Mutating a minibinder against 2,5-didehydrogluconate reductase

A tryptophan on a loop near the C-terminus was the landmark of this site on 2,5-didehydrogluconate reductase, offering a broad aromatic face to a 64-residue minibinder. All structures here were computed, and each mutation's effect came from comparing predicted interfaces rather than from measurement.

Target sequence: MAGAWTIRSTVELRGGVRMPVLGLGVWQSPPGDETRNAVLAALRLGYRLVDTARAYRNEEDVGAAIRESGVPRDEVFVTTKLWNSDHGYDSTLRACDESLRRLGLDRLDLYLIHWPVPKLRGETWRAMERLLADGKARAIGVSNYTVRHLDELLASANEPPSVNQVELHPFLLQRELVDHCKAKGIQVEAYGPLVRGHKMENPVLQRVAHRVGRTPAQVLVRWGIEHGLVTIPKSVHEHRIRENADVFGFSLSPADLAALDGLDEGYRTSWDPTDAP

Starting binder: MYEEALERLLKKHPDFVLEKSEENKYYYFFIGYDKKKDMWLVWVVDKDTYKAWAYFYPGNPFSR

Computed backbone of the complex, before any changes:
Amino acid sequence: MAGAWTIRSTVELRGGVRMPVLGLGVWQSPPGDETRNAVLAALRLGYRLVDTARAYRNEEDVGAAIRESGVPRDEVFVTTKLWNSDHGYDSTLRACDESLRRLGLDRLDLYLIHWPVPKLRGETWRAMERLLADGKARAIGVSNYTVRHLDELLASANEPPSVNQVELHPFLLQRELVDHCKAKGIQVEAYGPLVRGHKMENPVLQRVAHRVGRTPAQVLVRWGIEHGLVTIPKSVHEHRIRENADVFGFSLSPADLAALDGLDEGYRTSWDPTDAP
Amino acid sequence: MYEEALERLLKKHPDFVLEKSEENKYYYFFIGYDKKKDMWLVWVVDKDTYKAWAYFYPGNPFSR
């Protein structure tokens, strides 16, 4: 589908919730002015998805930036995530309320389980389902779930996850996981799309970037969009936030996509959850 | 139990420098920096068996 994507383009999650295809990740963005200014810059440039987490310790700054931006709340898609030590039914409900307080919001657009910590996954998901039913999150999902973890969840869930957020870029295609998510109606959201700055000198990436007249970073972001992923590049620097969003004025040919897909080598910049209990 | 779990972890993973701990009913969560891997990790350690595994820690536990 070579439709005319724009920075305001969305995908439809289960239940009809619209999720922007491009967002700002604030993973490891320092709390305070640095995070607040990055989110403000992104919103002014047209970003409408901001991805944070309890573990990033910057939810307050994200919320402040949204309020300072003047963008209506209903136009901003806000994601945060439940941290590992808060798994459990009651603790999940409390953690969500605490995140809402830190953000200064009365509801999330998406709430995710950050990692598949064992023993409490069932009751944690039941709490997630309660949060969805109560309207505290418009959508619920998971992060770093493998096929095995997703199948365990789906076997007993009343509400399937809308999203699985995982590391994904041309050097880590995760084809089996992506295909499984698509078959189950789960939207894939790619974190670390810029490979944390590694692999930028790769000859194939460089040749595609040269041919389309863009930077390697722009090619990597566009690649995710072309594959139907939601992508959340991270930066605290306004010029990179601008660069990462300037991805709607070109397209990647089928030959470009095939060449980039051929770069898959299972390269992870984060920890591999495959053997996590 | 905490001291033994941490001692066993550090013996097995000498490049790991503990910065912060959390826990739930079943697990200790040891958050720190691995000097060899050059990355932040959270080690999840079973309180009963001391079996351990790690996840990438996406936050900076000391940032303000």

That tryptophan was the target's W271. The site also included its W27, W83 and W115, a loop running from P116 to L120, and the positively charged R54, R57 and R196. The binder met this surface with its strands and loops. Each design was made from, and compared with, the best so far, called the parent.

Design 1. V42L+Y55Q+F56N left the modelled interaction about as strong as before. Binder L42 rested on the target's W83, as valine had. Q55 kept the target's W115 and W271 but gave up A276 and a hydrogen bond to the P116 backbone, while N56 touched only the target's S270 and W271. The contacts did not explain why shedding so much aromatic surface made no difference.

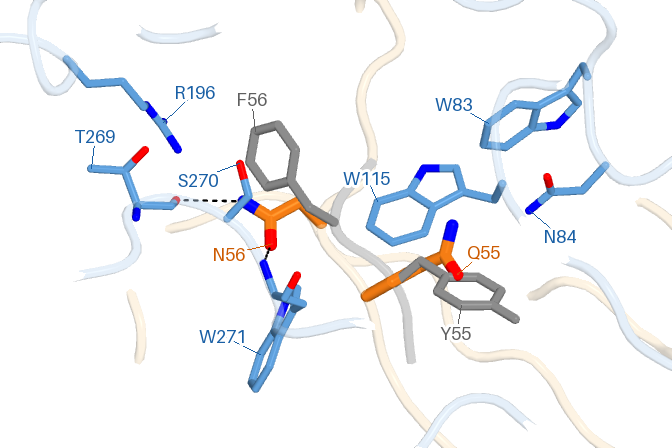
Binder mutations F56N and Y55Q near the target's W115, S270 and W271, with old side chains in gray, new ones in orange and target residues in blue. Dashes in these pictures mark polar contacts in a single prediction; the text counts only contacts that most of the models share.

Design 2. Y55V also made no appreciable difference to the prediction. Valine still reached the target's W115 and W271, without tyrosine's contact with A276 or its hydrogen bond to P116. That bond apparently contributed little overall, and the starting binder remained the parent.

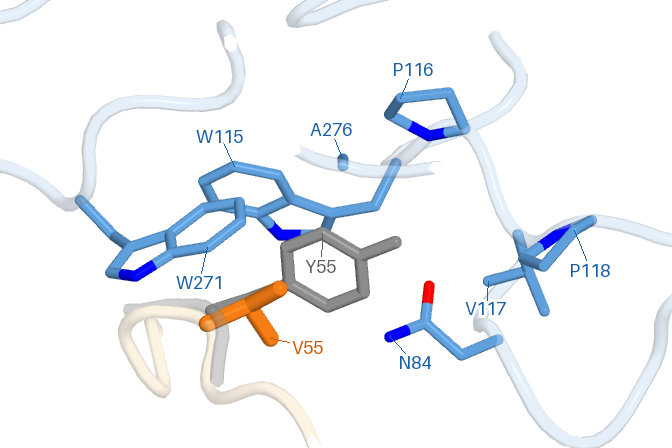
Binder Y55V beside the target's W115, P116, W271 and A276.

Design 3. Y55F brought a predicted gain and became the parent. Without its hydroxyl, the ring lost the hydrogen bond and the contact with target W271, and lay against the target's W115, P116 and A276. Since valine had been neutral, this largely nonpolar patch seemed to reward a side chain that was both large and wholly hydrophobic.

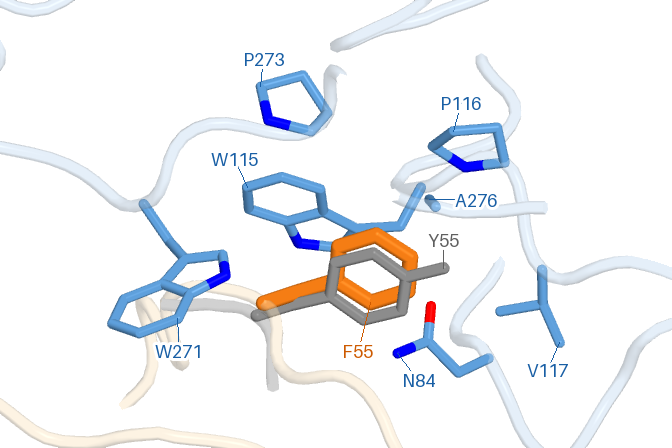
Binder Y55F among the target's W115, P116, V117 and A276.

Design 4. With V42D, the modelled interaction got stronger, and the mutation was carried forward. Aspartate preserved valine's contact with the target's W83 and added a hydrogen bond to its N84, whose amide was a natural partner for a carboxylate. That bond may have supplied the gain, although other contacts shifted too: binder M39 reached target W271, for example, and binder E22 lost its bond to target W83.

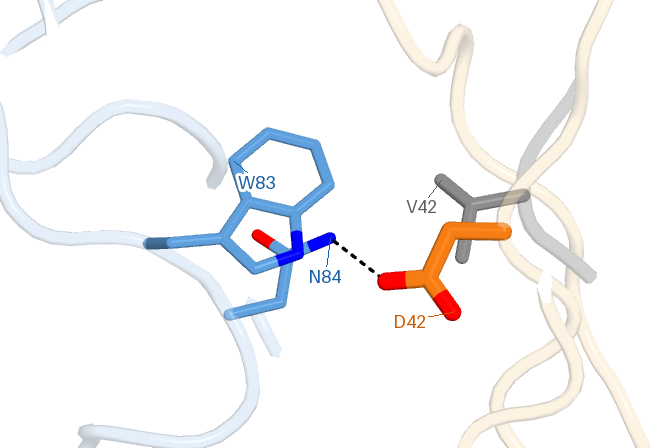
Binder V42D next to the target's W83 and N84.

Design 5. P58D produced a large predicted loss. Proline had nestled against the target's A55, Y56 and W83. Aspartate moved to its W27 and Q28, forming a hydrogen bond with Q28 and a salt bridge with R196, while binder F56 lost touch with target W27. In this setting, the new polar contacts apparently could not make up for the lost packing.

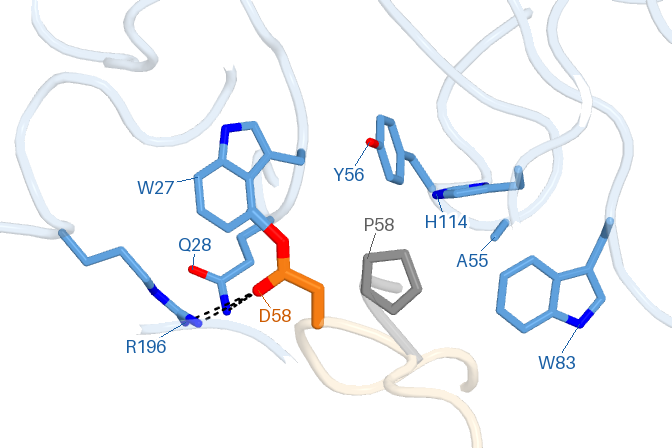
Binder P58D with the target's W27, Q28, Y56, W83 and R196.

Design 6. Y27V+L41D+S63L made the modelled interaction much weaker, and no reliable bound arrangement emerged. In the parent, binder Y27 had covered the target's V117, P118 and K119 and hydrogen-bonded to the P118 backbone. Binder L41 had touched target W271, and S63 target P31. Shrinking the ring or putting a charge beside the tryptophan could each have hurt, but their effects could not be separated.

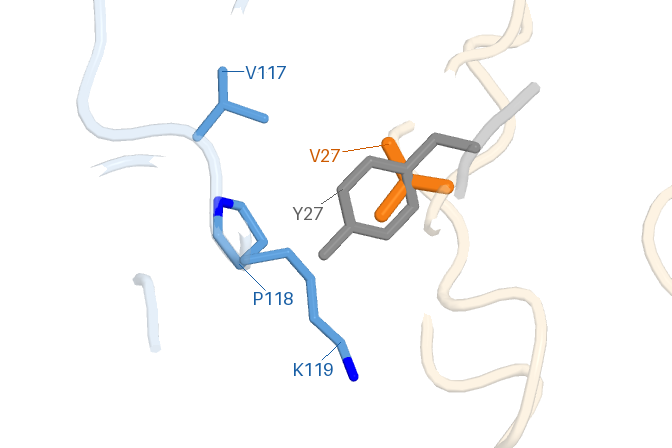
Binder Y27V by the target's V117, P118 and K119.

Design 7. N24Y+Y27R+F55Y gave a large predicted loss, again with no trustworthy placement of the binder. Its N24 had only grazed the target's S85, H87 and L120. Y27R put a positive charge where the ring had met target K119, and F55Y undid an earlier gain. Both this design and the previous one removed binder Y27, which suggested its importance without isolating it.

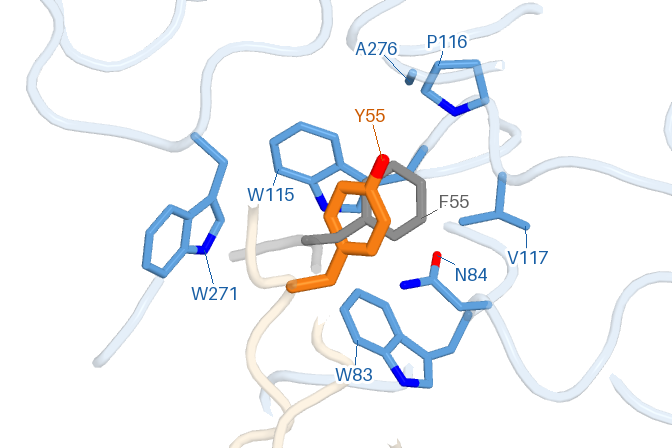
Binder F55Y near the target's W115, P116, V117 and A276.

Design 8. A54V+F55Y+P58A weakened the modelled interaction. Binder V54 kept the backbone hydrogen bond to target W271 but not alanine's packing, and binder K37, M39 and L41 all left that tryptophan. Y55 regained its bond to target P116 but lost A276, while A58 traded proline's contacts for the target's W27 and Q28. Loosening around W271 was a plausible cause, though no single mutation could be blamed.

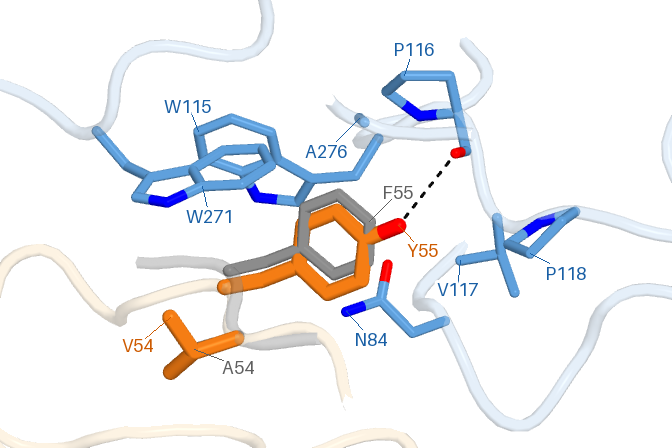
Binder F55Y and A54V with the target's W115, P116, W271 and A276.

Design 9. A predicted gain followed N60Y, making this the new parent. Asparagine had scarcely reached the target's R57, whereas tyrosine packed against it. Aromatic rings pair well with arginine's flat, positively charged end, which offered a likely explanation.

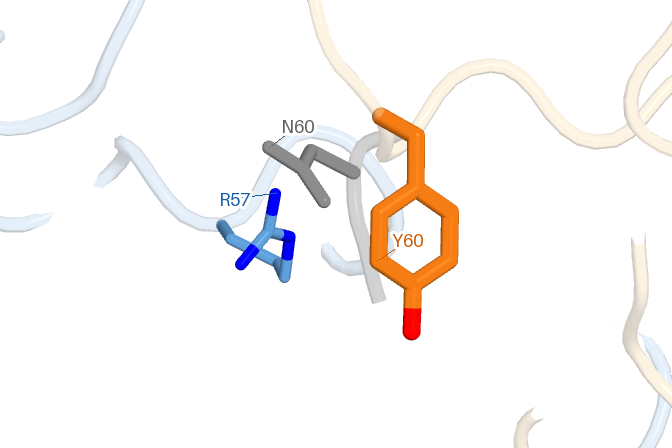
Binder N60Y beside the target's R57.

Design 10. M1S had essentially no predicted effect and was not kept. Neither residue made lasting contact with the target. A close approach between the like charges of binder K20 and target R54 disappeared, with no evident benefit.

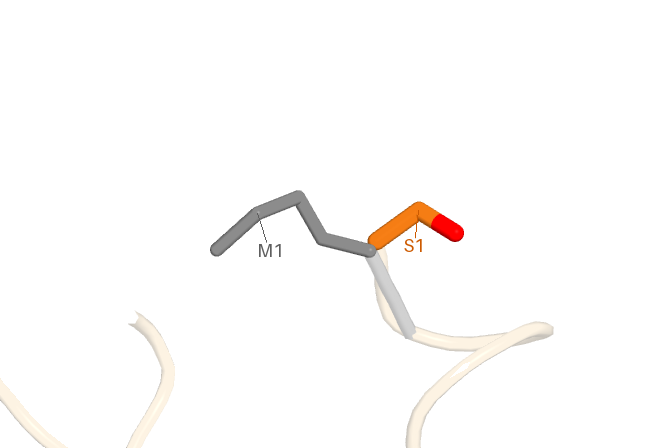
Binder M1S, with no target residue near enough to be drawn.

Design 11. P58D, now on the parent carrying Y60, resulted in a predicted loss. Aspartate kept proline's contact with target Y56, gave up A55 and W83, and hydrogen-bonded to the target's Y56, H114 and, through the backbone, Q28. Binder E22 lost its salt bridge to target R54, and binder F56 again left target W27. Extra hydrogen bonds seemed not to repay these disruptions.

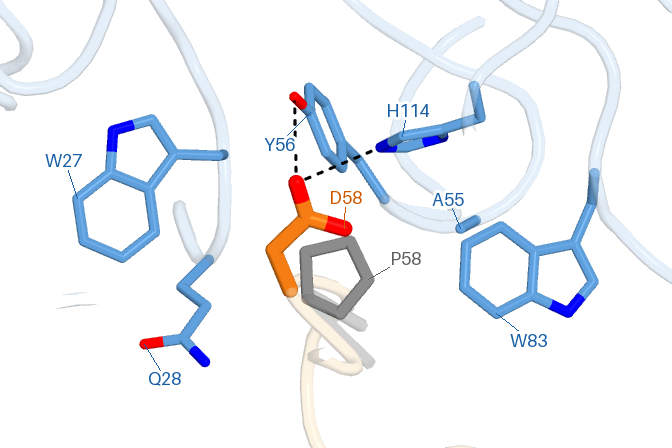
Binder P58D among the target's Q28, Y56, W83 and H114.

Design 12. After F62L, the modelled interaction was about the same. Phenylalanine had only brushed the target's Q28, and leucine leaned on its R196 instead. The ring appeared dispensable, but the parent stayed in place.

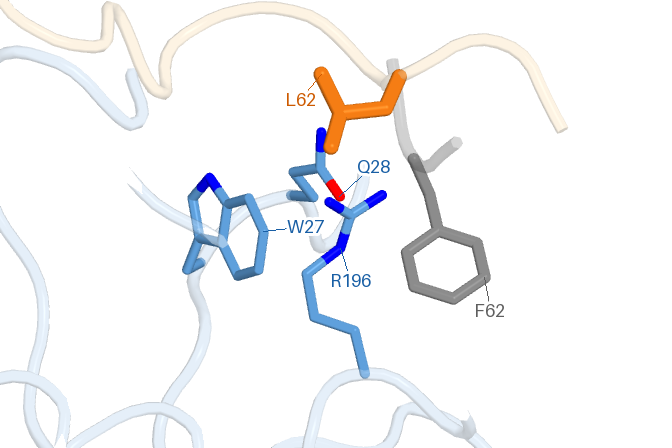
Binder F62L near the target's W27, Q28 and R196, with the old binder overlaid on the new pose.

Design 13. Y26R led to a large predicted loss. Tyrosine had lain against the target's K119 and L120; arginine lost L120 and brought its positive charge close to K119. The binder shifted, its Y27 leaving target K119 and its K37 and M39 leaving target W271. Repulsion and lost packing probably outweighed a new salt bridge from binder K25 to target E123.

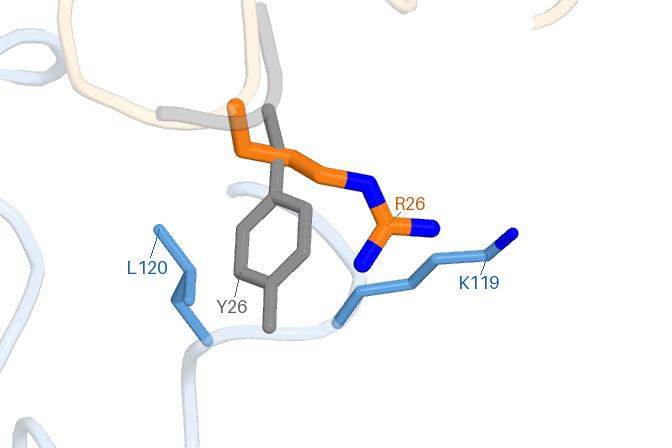
Binder Y26R facing the target's K119 and L120.

Design 14. F56A+P58D+F62V strengthened the modelled interaction, and all three mutations entered the parent. Binder A56 kept its packing and backbone hydrogen bond with target W115 but let go of W27. Binder D58 now lay against the target's W27, Q28 and Y56, with hydrogen bonds to Q28 and a salt bridge to R196. V62, like phenylalanine, hardly touched target Q28. Because P58D alone had twice been a predicted loss, context mattered. Removing the bulky binder F56 may have made room for the aspartate's loop near target W27, although no design tested that pair alone.

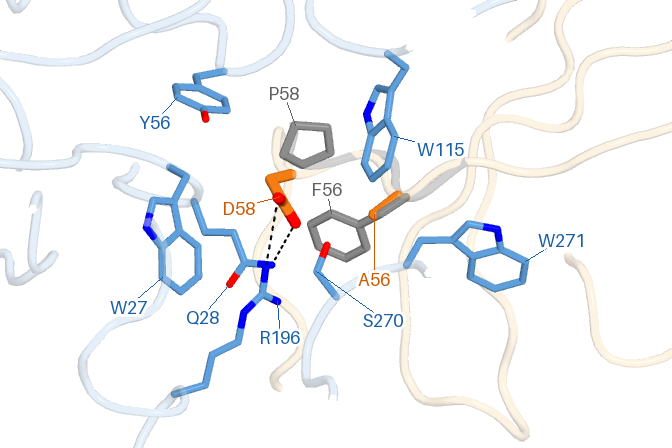
Binder P58D and F56A with the target's W27, Q28, Y56, W115 and R196.

Design 15. A56V yielded neither a predicted gain nor a loss, so alanine stayed. Valine retained the backbone bond and packing with target W115 and also reached the target's S270 and W271. A little extra bulk seemed tolerated but unnecessary.

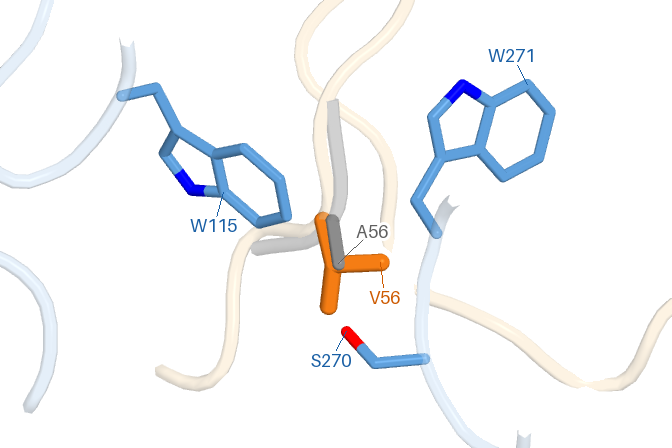
Binder A56V beside the target's W115, S270 and W271.

Design 16. With E22I+F55M+V62I, the modelled interaction became far weaker. Isoleucine could not reproduce binder E22's salt bridge to target R54 or its hydrogen bond to S85. M55 held the target's W115 and V117 but lost P116 and A276. I62 pressed on target Q28, while binder D58 lost its backbone bond to Q28 and its salt bridge to target R196. Any of these losses could have contributed.

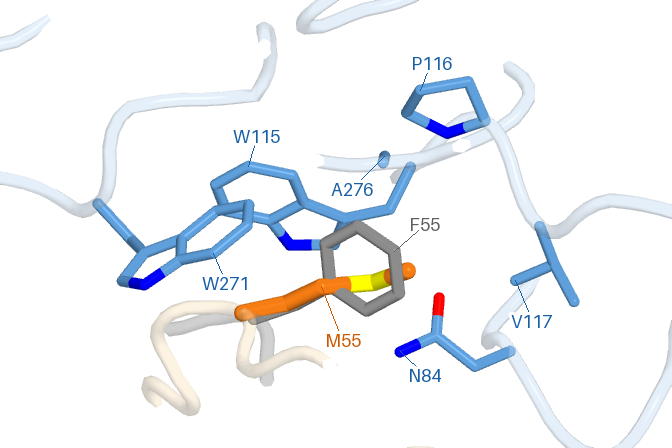
Binder F55M near the target's W115, P116, V117 and A276.

The best overall was design 14, carrying V42D+Y55F+F56A+P58D+N60Y+F62V. Its interface was predicted with confidence and represented a large predicted gain over the start.

Final binder: MYEEALERLLKKHPDFVLEKSEENKYYYFFIGYDKKKDMWLDWVVDKDTYKAWAFAYDGYPVSR

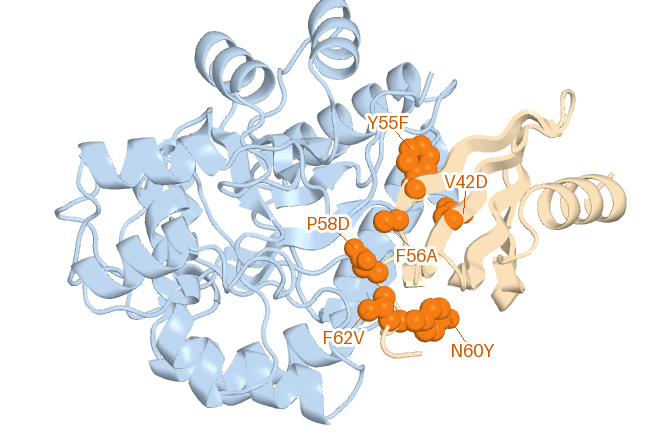
The whole final complex, with the target in pale blue, the binder in pale orange and side chains that differ from the start as orange spheres.

Taken together, the predictions favored aromatic rings on the binder: phenylalanine at 55 against the target's W115, P116, V117 and A276, tyrosines at 26 and 27 along its V117 to L120 stretch, and tyrosine at 60 on its R57. Target W271 was covered by binder K37, M39, L41 and A54, with backbone hydrogen bonds from binder 54 and 56 securing the strand to the target's W271 and W115.

The predictions also favored aspartate at binder 42, facing target N84. The best design retained glutamate at 22 opposite target R54 and aspartate at 46 opposite target K119, though neither was tested alone. Aspartate at binder 58, paired with the target's Q28 and R196, was favored only alongside smaller residues at 56 and 62; otherwise proline did better. The changes to avoid were a positive charge at binder 26 beside target K119, aspartate at 58 on its own and, less certainly, removing binder Y27 or disturbing the packing around target W271.